Interviewer: The target is a flavohemoprotein from Rhodobacterales: MSTETNEERLLKESFERLESDFDRFSTYFYDALFVRAPELRELFRDDLAGQGMRFMTTLRELVLNIQDANGDTERLAELGGYHANLGVRAENFAPMEEALVDTLRHTLRDGFTPELEKAWRGAYAKISSAMVRAGGIS

The starting nanobody, numbered sequentially, is: DVQLQESGGGLVQAGGSLRLSCAASGSIDDFIEMGWWRQAPGKEREFVARIFVSIFRSLADSVKGRFTISIDSAENTLALQMNRLKPEDTAVYYCFAFDTKKYWGQGTQVTVSS

The predicted pose of the binder on its target:
């Protein structure tokens, strides 16, 4: 019935495998990010301090297509504005991409195929571009 | 600003099919979301189907298995294939797009007779 693409299926399946370990996945992501870009630690302080890892939580919801379709796109705009208010610049999304890929590779092991990596990088590019535009990130 | 124009509406008998198209003046590959909403007389506008970041599709429970949403990047159009139509599908169908602003088409009437 659904016209789900192969790319969509791969992305959803990868998050379903991570569901029970999502807290560890998120923790590893921020650890990997701060190794790559230590200067970002100050910018993400509130995100780490229990604001629910807003970027990662929103990404999970969007990939799994779990919730309210009416609210998902507005959440990306709010997330972009939130990052702009923190001082995140467009150039900071590159180390964030690599931290995400490191985390997926670590967590999924053999399941992190080149095809899945390509799908994640494509989705990240679209989502990060939307955040930069919506949030006025320079 | 982006302009959206729907086409393909009309009168069809129950059990029949229609294909709606939405043409956009800008590149549809740049939208965070594109989709279809509908409004029956005397009711609130309701969600029908969407594609999020050109990858993730969602459909309302009432249309799952009957409707299919797709993007044709070469034609720069969003499509809604509607099969096994029911009288309760009668509504004005609106194309919707979002990037940092919400864009709505003018709507196209779909009428399903019993």
């Amino acid at each position: 019935m659904s016209t789900e693409t192969n790319e969509e299926r791969l992305l959803k399946e990868s998050f379903e495998r991570l569901e029970s370990d999502f807290d560890r996945f998120s923790t590893y992501f921020y650890d990997a990010l701060f190794v790559r870009a230590p200067e970002l630690r100050e910018l993400f302080r509130d995100d780490l301090a229990g604001q629910g890892m807003r970027f990662m939580t929103t990404l999970r919801e969007l990939v799994l297509n779990i919730q309210d379709a009416n609210g998902d796109t507005e959440r990306l705009a709010e997330l972009g504005g939130y990052h702009a208010n923190l001082g995140v610049r467009a150039e900071n999304f590159a180390p964030m991409e690599e931290a995400l890929v490191d985390t997926l590779r670590h967590t999924l092991r053999d399941g992190f195929t080149p095809e899945l990596e390509k799908a994640w990088r494509g989705a990240y590019a679209k989502i990060s571009s939307a955040m930069v535009r919506a949030g006025g990130i320079s | 600003d982006v302009q959206l124009q729907e086409s393909g509406g009309g009168l069809v008998q129950a059990g029949g099919s229609l294909r709606l198209s939405c043409a956009a003046s800008g590149s549809i590959d740049d939208f965070i979301e594109m989709g279809w909403w509908r409004q029956a007389p005397g009711k609130e506008r309701e969600f029908v189907a969407r594609i999020f970041v050109s990858i993730f599709r969602s459909l309302a429970d009432s249309v799952k298995g009957r409707f299919t949403i797709s993007i044709d990047s070469a034609e720069n159009t969003l499509a809604l294939q509607m099969n096994r139509l029911k009288p309760e599908d009668t509504a004005v169908y609106y194309c919707f797009a979002f990037d940092t602003k919400k864009y709505w088409g003018q709507g196209t009437q779909v009428t399903v007779s019993s």

Designer: All structures and binding effects here come from computation, not measurement.

Interviewer: The first variant makes F52L and V53I in the binder's CDR2. F52 rests against target L62 and L76, and V53 against target K126. What happens?

Designer: Predicted affinity increases, making this the template. I53 reaches target I127 as well as K126, while L52 only grazes target L62 and binder F47 leaves target A69. Isoleucine's extra carbon may improve hydrophobic packing, though neither edit is isolated.

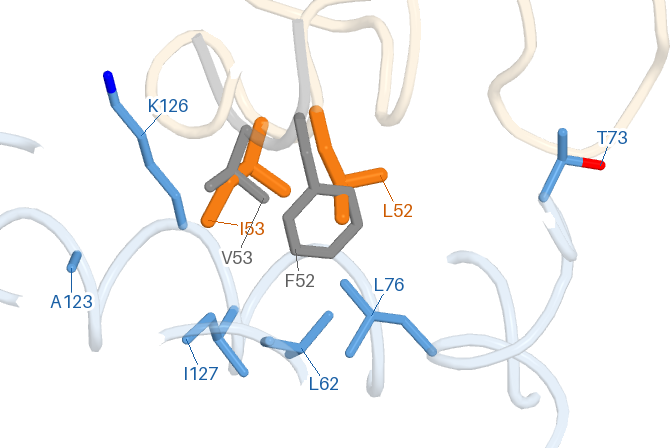
V53I and F52L near target L62, L76, K126 and I127, with old side chains gray, new ones orange and target residues blue. These views use one predicted model apiece and draw its polar contacts as dashes; the text counts only contacts that most of the models share.

Interviewer: What about I32L in CDR1 with F98W in CDR3? I32 contacts target A130, and F98 target T73 and E74.

Designer: The pair is predicted to diminish binding, so the template stays. L32 adds target L76 and W98 adds target A77, but binder S58 loses its hydrogen bond to target N65. That loss may outweigh the added packing.

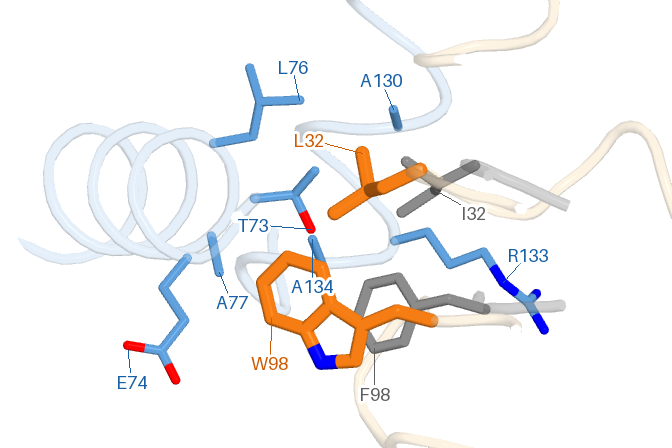
I32L and F98W near target T73, E74, L76, A77 and A130.

Interviewer: And I53L with I55L? I53 lies against target K126 and I127, and I55 against target E7, E8, A123 and K126.

Designer: Predicted affinity decreases, and both are dropped. L53 keeps its partners, but L55 touches only target E7 and L11. The binder shifts, gaining hydrogen bonds from its R50 and losing the one from S58. Moving two side-chain branch points together may reseat the loop.

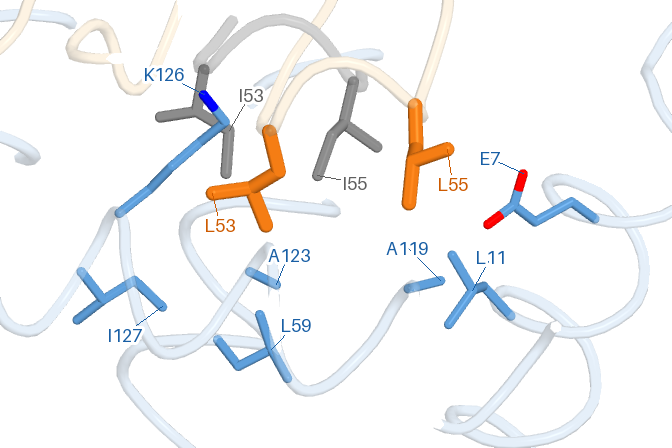
I55L and I53L near target E7, L11, K126 and I127.

Interviewer: Suppose I53Q joins F98S, changing the residues against target K126 and I127, and T73 and E74, respectively?

Designer: Predicted affinity decreases sharply, with no reliable placement of the binder. Both edits trade hydrophobic surface for polar groups, which probably undermines packing.

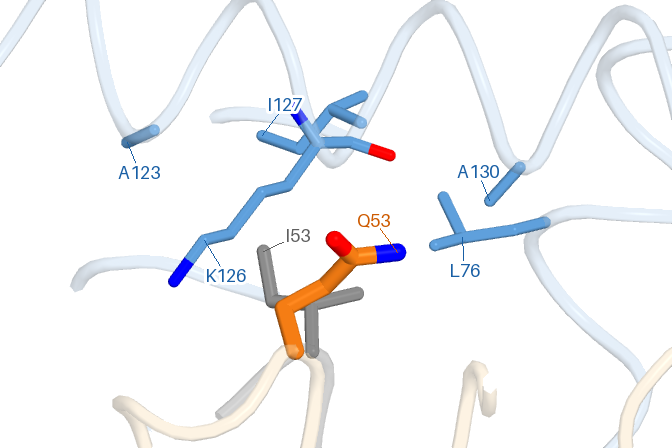
I53Q, overlaid on the template's pose, near target K126 and I127.

Interviewer: Next come D30P, F56Y, L59P and F96I. D30's backbone hydrogen-bonds to target R133, F56 meets target L11 and V63, and L59 and F96 brush target T3 and T73, respectively.

Designer: They are predicted to diminish binding greatly, leaving the pose uncertain. The prolines could distort the loops, or tyrosine's hydroxyl could suit its nonpolar surroundings poorly.

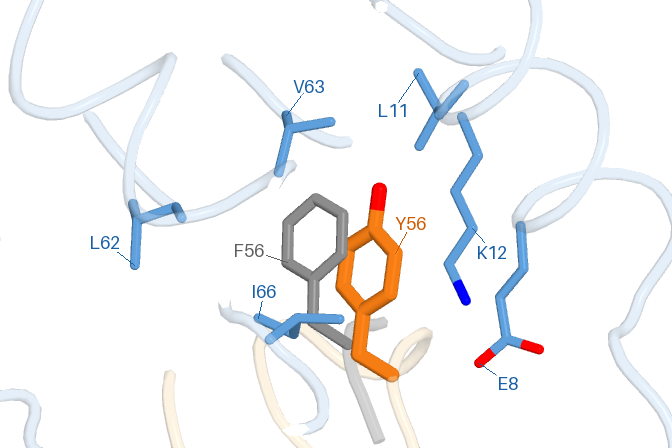
F56Y near target L11, L62 and V63.

Interviewer: How about I53L, S54G, I55R and F56L? These residues span target E7, E8, L11, V63, A123, K126 and I127, with S54 just skimming K126.

Designer: A large decrease in affinity is predicted, and no dependable pose emerges. Glycine may loosen the loop, while arginine brings positive charge near target K126.

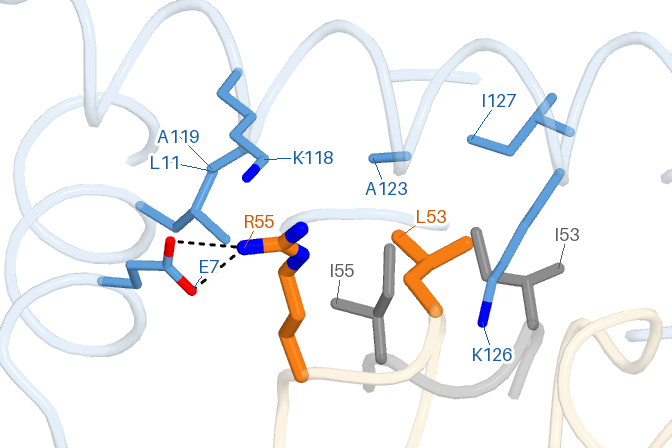
I55R and I53L near target E7, A123, K126 and I127.

Interviewer: Take I32F, R50Y, I55H and R57K. I32 touches target A130, R50 grazes target Q67, G71 and D72, I55 sits among target E7, E8, A123 and K126, and R57's backbone bonds to target E8.

Designer: Predicted affinity decreases steeply, and the binding position is unresolved. Rings replacing the two isoleucines might fit poorly, but no single edit can be blamed.

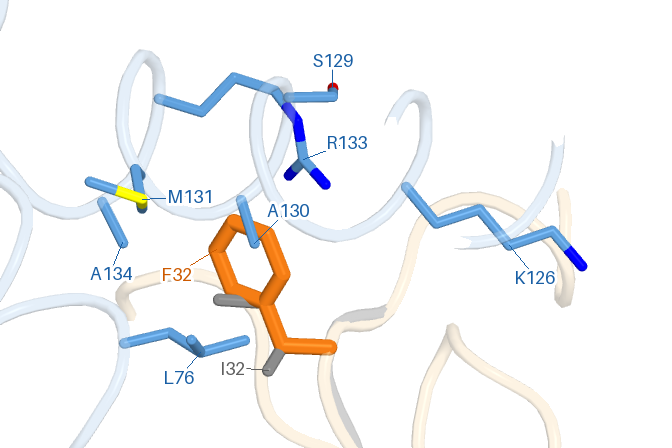
I32F, overlaid on the template's pose, near target L76 and A130.

Interviewer: What of E33K and F96I? E33 leans on target T73, which F96 only brushes.

Designer: This is predicted to diminish binding severely, with no trustworthy pose. Reversing the charge or removing the ring may disturb the surface facing target T73.

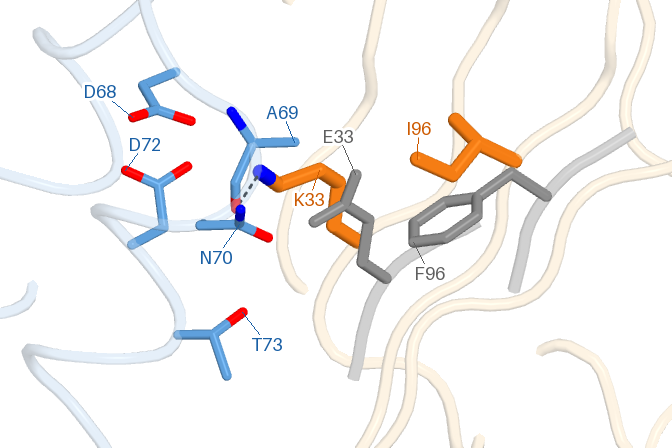
E33K and F96I near target D72 and T73.

Interviewer: And I55Q with R57S? Both old residues touch target E8, R57 through its backbone, and I55 also meets target E7, A123 and K126.

Designer: Predicted affinity decreases greatly, and the binder finds no clear seat. Serine could still make a backbone bond, so losing the hydrophobic side chain at 55 is a plausible cause.

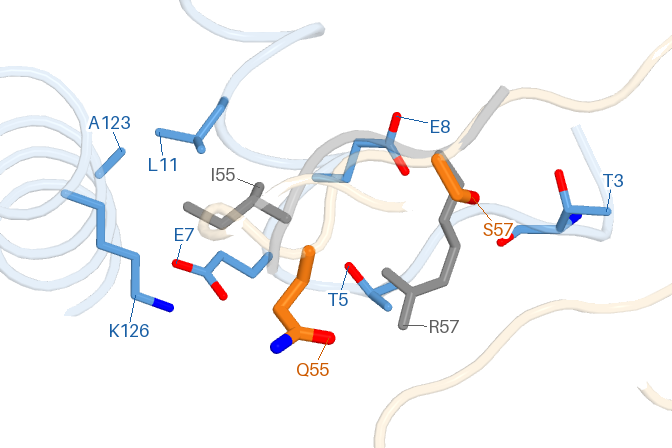
I55Q and R57S, overlaid on the template's pose, near target E7, E8 and A123.

Interviewer: Consider E33H, R57T, F98T and K102N. E33 and F98 share target T73, F98 and, faintly, K102 touch target E74, and R57 bonds to target E8.

Designer: The set is predicted to diminish binding drastically, without a credible pose. Removing the aromatic cover over target T73 and E74 may contribute.

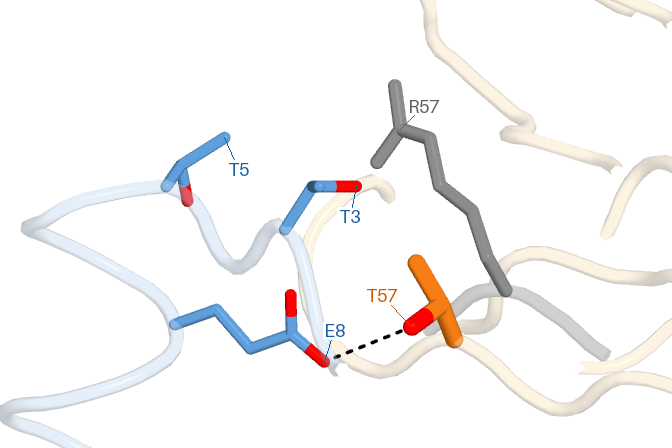
R57T near target T3, T5 and E8.

Interviewer: What if F56I accompanies K102A? F56 contacts target L11 and V63, and K102 skims target E74.

Designer: Predicted affinity again decreases sharply, with the placement uncertain. Since K102 makes so little contact, I suspect isoleucine cannot fill the space the ring occupies.

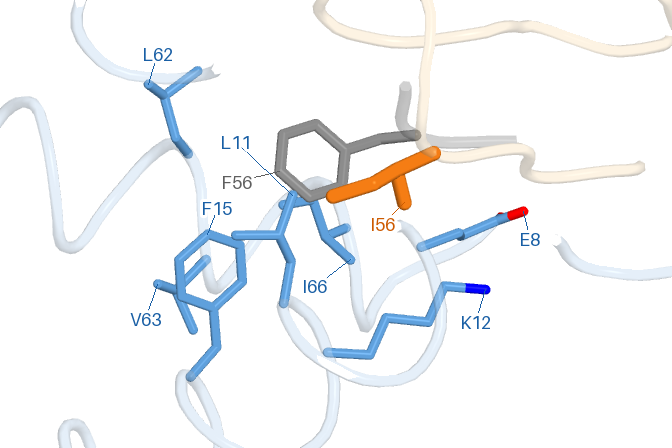
F56I near target L11, L62 and V63.

Interviewer: Now I55L with F98W, on the same template. I55 meets target E7, E8, A123 and K126, and F98 target T73 and E74.

Designer: This pairing is predicted to boost binding and becomes the template. L55 trades target K126 for L11, and W98 adds target A134. Binder F47, L52 and F56 gain target A69, L76 and I127, respectively, suggesting a snugger fit overall. Each edit appeared earlier in a losing pair, so their effects seem to depend on context.

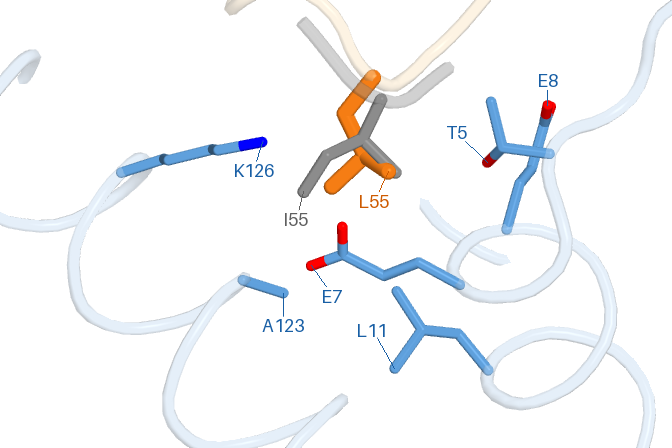
I55L near target E7, E8, L11 and A123.

Interviewer: Then I32L, R50Y, R57V and S58R? Here I32 touches target A130, and R50 hydrogen-bonds to target D72's backbone. R57 bonds to target T3's backbone and forms a salt bridge with target E8, while S58 bonds to target Q67.

Designer: Predicted affinity increases, and all four enter the template. L32 spans target T73, A130 and A134. Y50 rests on target A69 and bonds to its backbone. V57 lies against target T3 and E4, its backbone bonding to E8. R58 forms salt bridges with target E8 and D72, hydrogen-bonds to N65 and L62's backbone, and packs against N65 and A69. Binder F56 and T100 each lose a contact. An arginine reaching two acidic residues could explain the gain, but it is not tested alone.

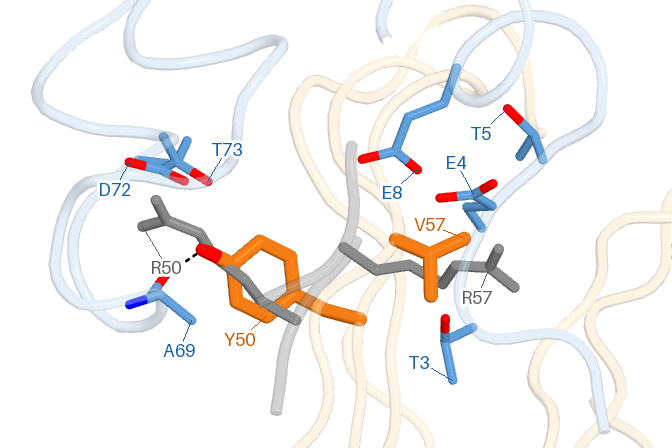
R57V and R50Y near target T3, E4, E8 and A69.

Interviewer: What about V57T and R58P? V57 touches target T3, E4 and E8, and R58 links target E8, L62, N65, A69 and D72.

Designer: A steep decrease in affinity is predicted, with no reliable pose. Proline cannot make those salt bridges and probably constrains the loop too.

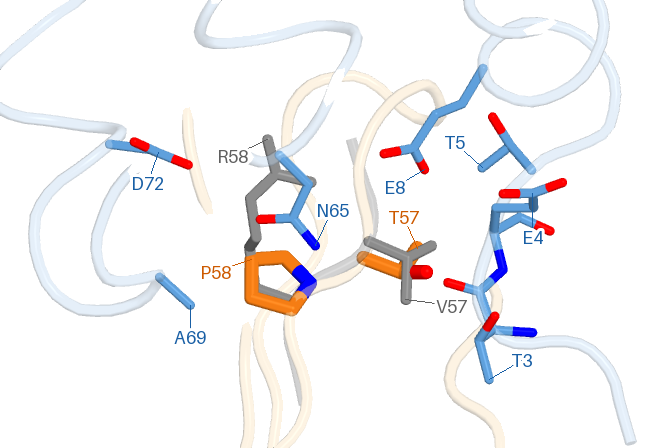
R58P and V57T, overlaid on the template's pose, near target E8, N65 and D72.

Interviewer: And I53L with F56I? I53 now contacts target L76, K126 and I127, and F56 target E8, L62, V63 and I127.

Designer: They are predicted to diminish binding markedly, leaving the arrangement unclear. Both edits stay hydrophobic, yet each appears only in losing variants, so shape likely matters here.

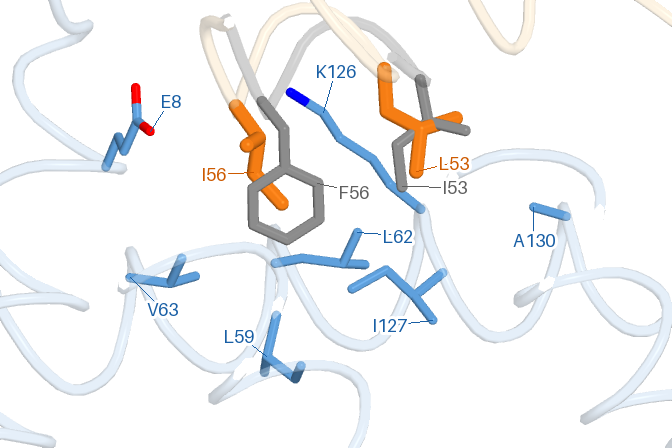
I53L and F56I near target L62, V63, K126 and I127.

Interviewer: How do L52V and L55A fare? L52 meets target D72, T73 and L76. L55 touches target E7, E8, A123 and I127, and its backbone bonds to target T5.

Designer: Predicted affinity decreases greatly, and no convincing pose appears. The shorter side chains probably leave gaps.

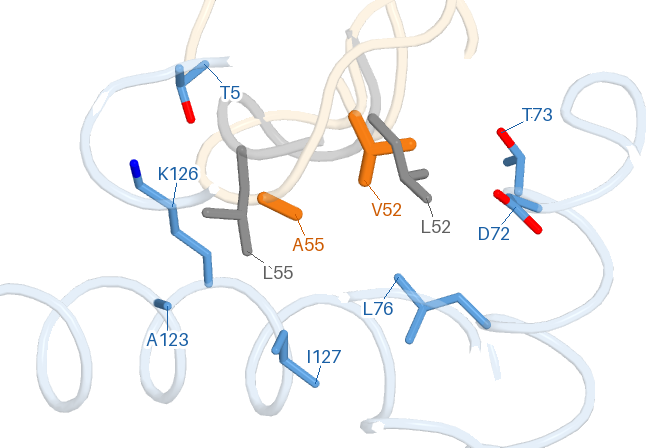
L55A and L52V, overlaid on the template's pose, near target T73, L76, A123 and I127.

Interviewer: Suppose L52N joins R58Y, altering the contact with target D72, T73 and L76, and the salt bridges to target E8 and D72?

Designer: That is predicted to diminish binding severely, with the pose undetermined. Asparagine likely suits target L76 poorly, and tyrosine lacks the charge to pair with the acids.

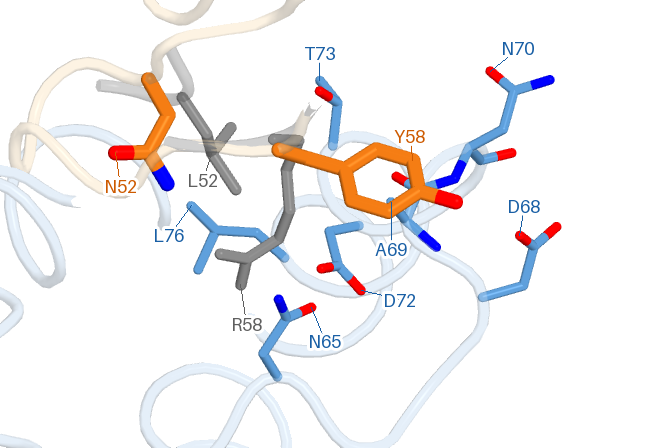
R58Y and L52N, overlaid on the template's pose, near target N65, D72 and L76.

Interviewer: And I53Q with L59Q? I53 lies against target L76, K126 and I127, and L59 against target T3.

Designer: Predicted affinity decreases sharply, without a dependable placement. Both variants containing I53Q lose, consistent with an amide being unwelcome on this largely hydrophobic patch.

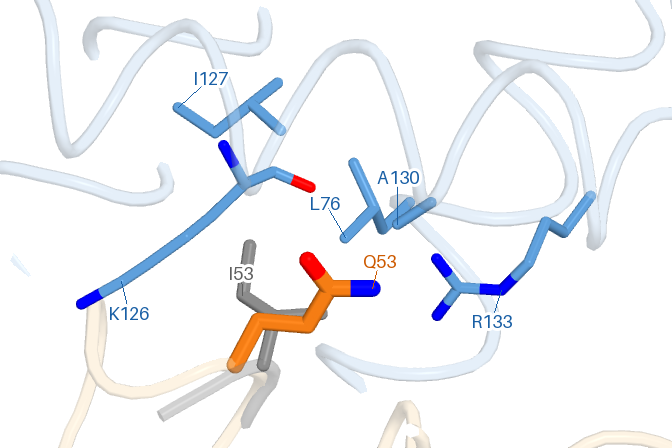
I53Q, overlaid on the template's pose, near target L76, K126 and I127.

Interviewer: Which design is best overall?

Designer: The template carrying I32L, R50Y, F52L, V53I, I55L, R57V, S58R and F98W. Its predicted binding is far stronger than the start's, with moderate confidence in the interface. Its sequence is: DVQLQESGGGLVQAGGSLRLSCAASGSIDDFLEMGWWRQAPGKEREFVAYILISLFVRLADSVKGRFTISIDSAENTLALQMNRLKPEDTAVYYCFAWDTKKYWGQGTQVTVSS

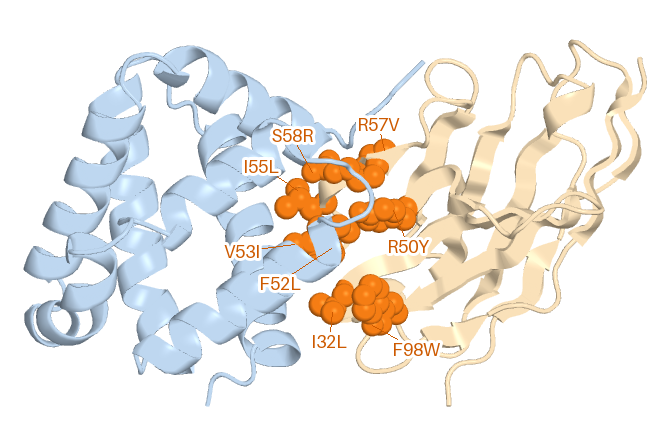
The whole final complex, with the target pale blue, the binder pale orange and changed side chains as orange spheres.

Interviewer: What does this target want from a binder?

Designer: The predictions favor an interface carried mainly by CDR2. Binder L52, I53 and L55 supply aliphatic packing across target L76, A123 and I127, and F56 sets a ring against target L62 and V63. Binder R58 places a positive charge between target E8 and D72, while Y50 meets target A69 and V57 the target's N-terminus. Binder L32, E33 and W98 surround target T73 with aliphatic, hydrogen-bonding and aromatic side chains.

They disfavor small or polar replacements at binder 52, 53, 55 and 98, leucine at 53, replacing F56 or E33, and prolines in the contacting loops. All of this comes from combined edits, so each position's preference remains an inference.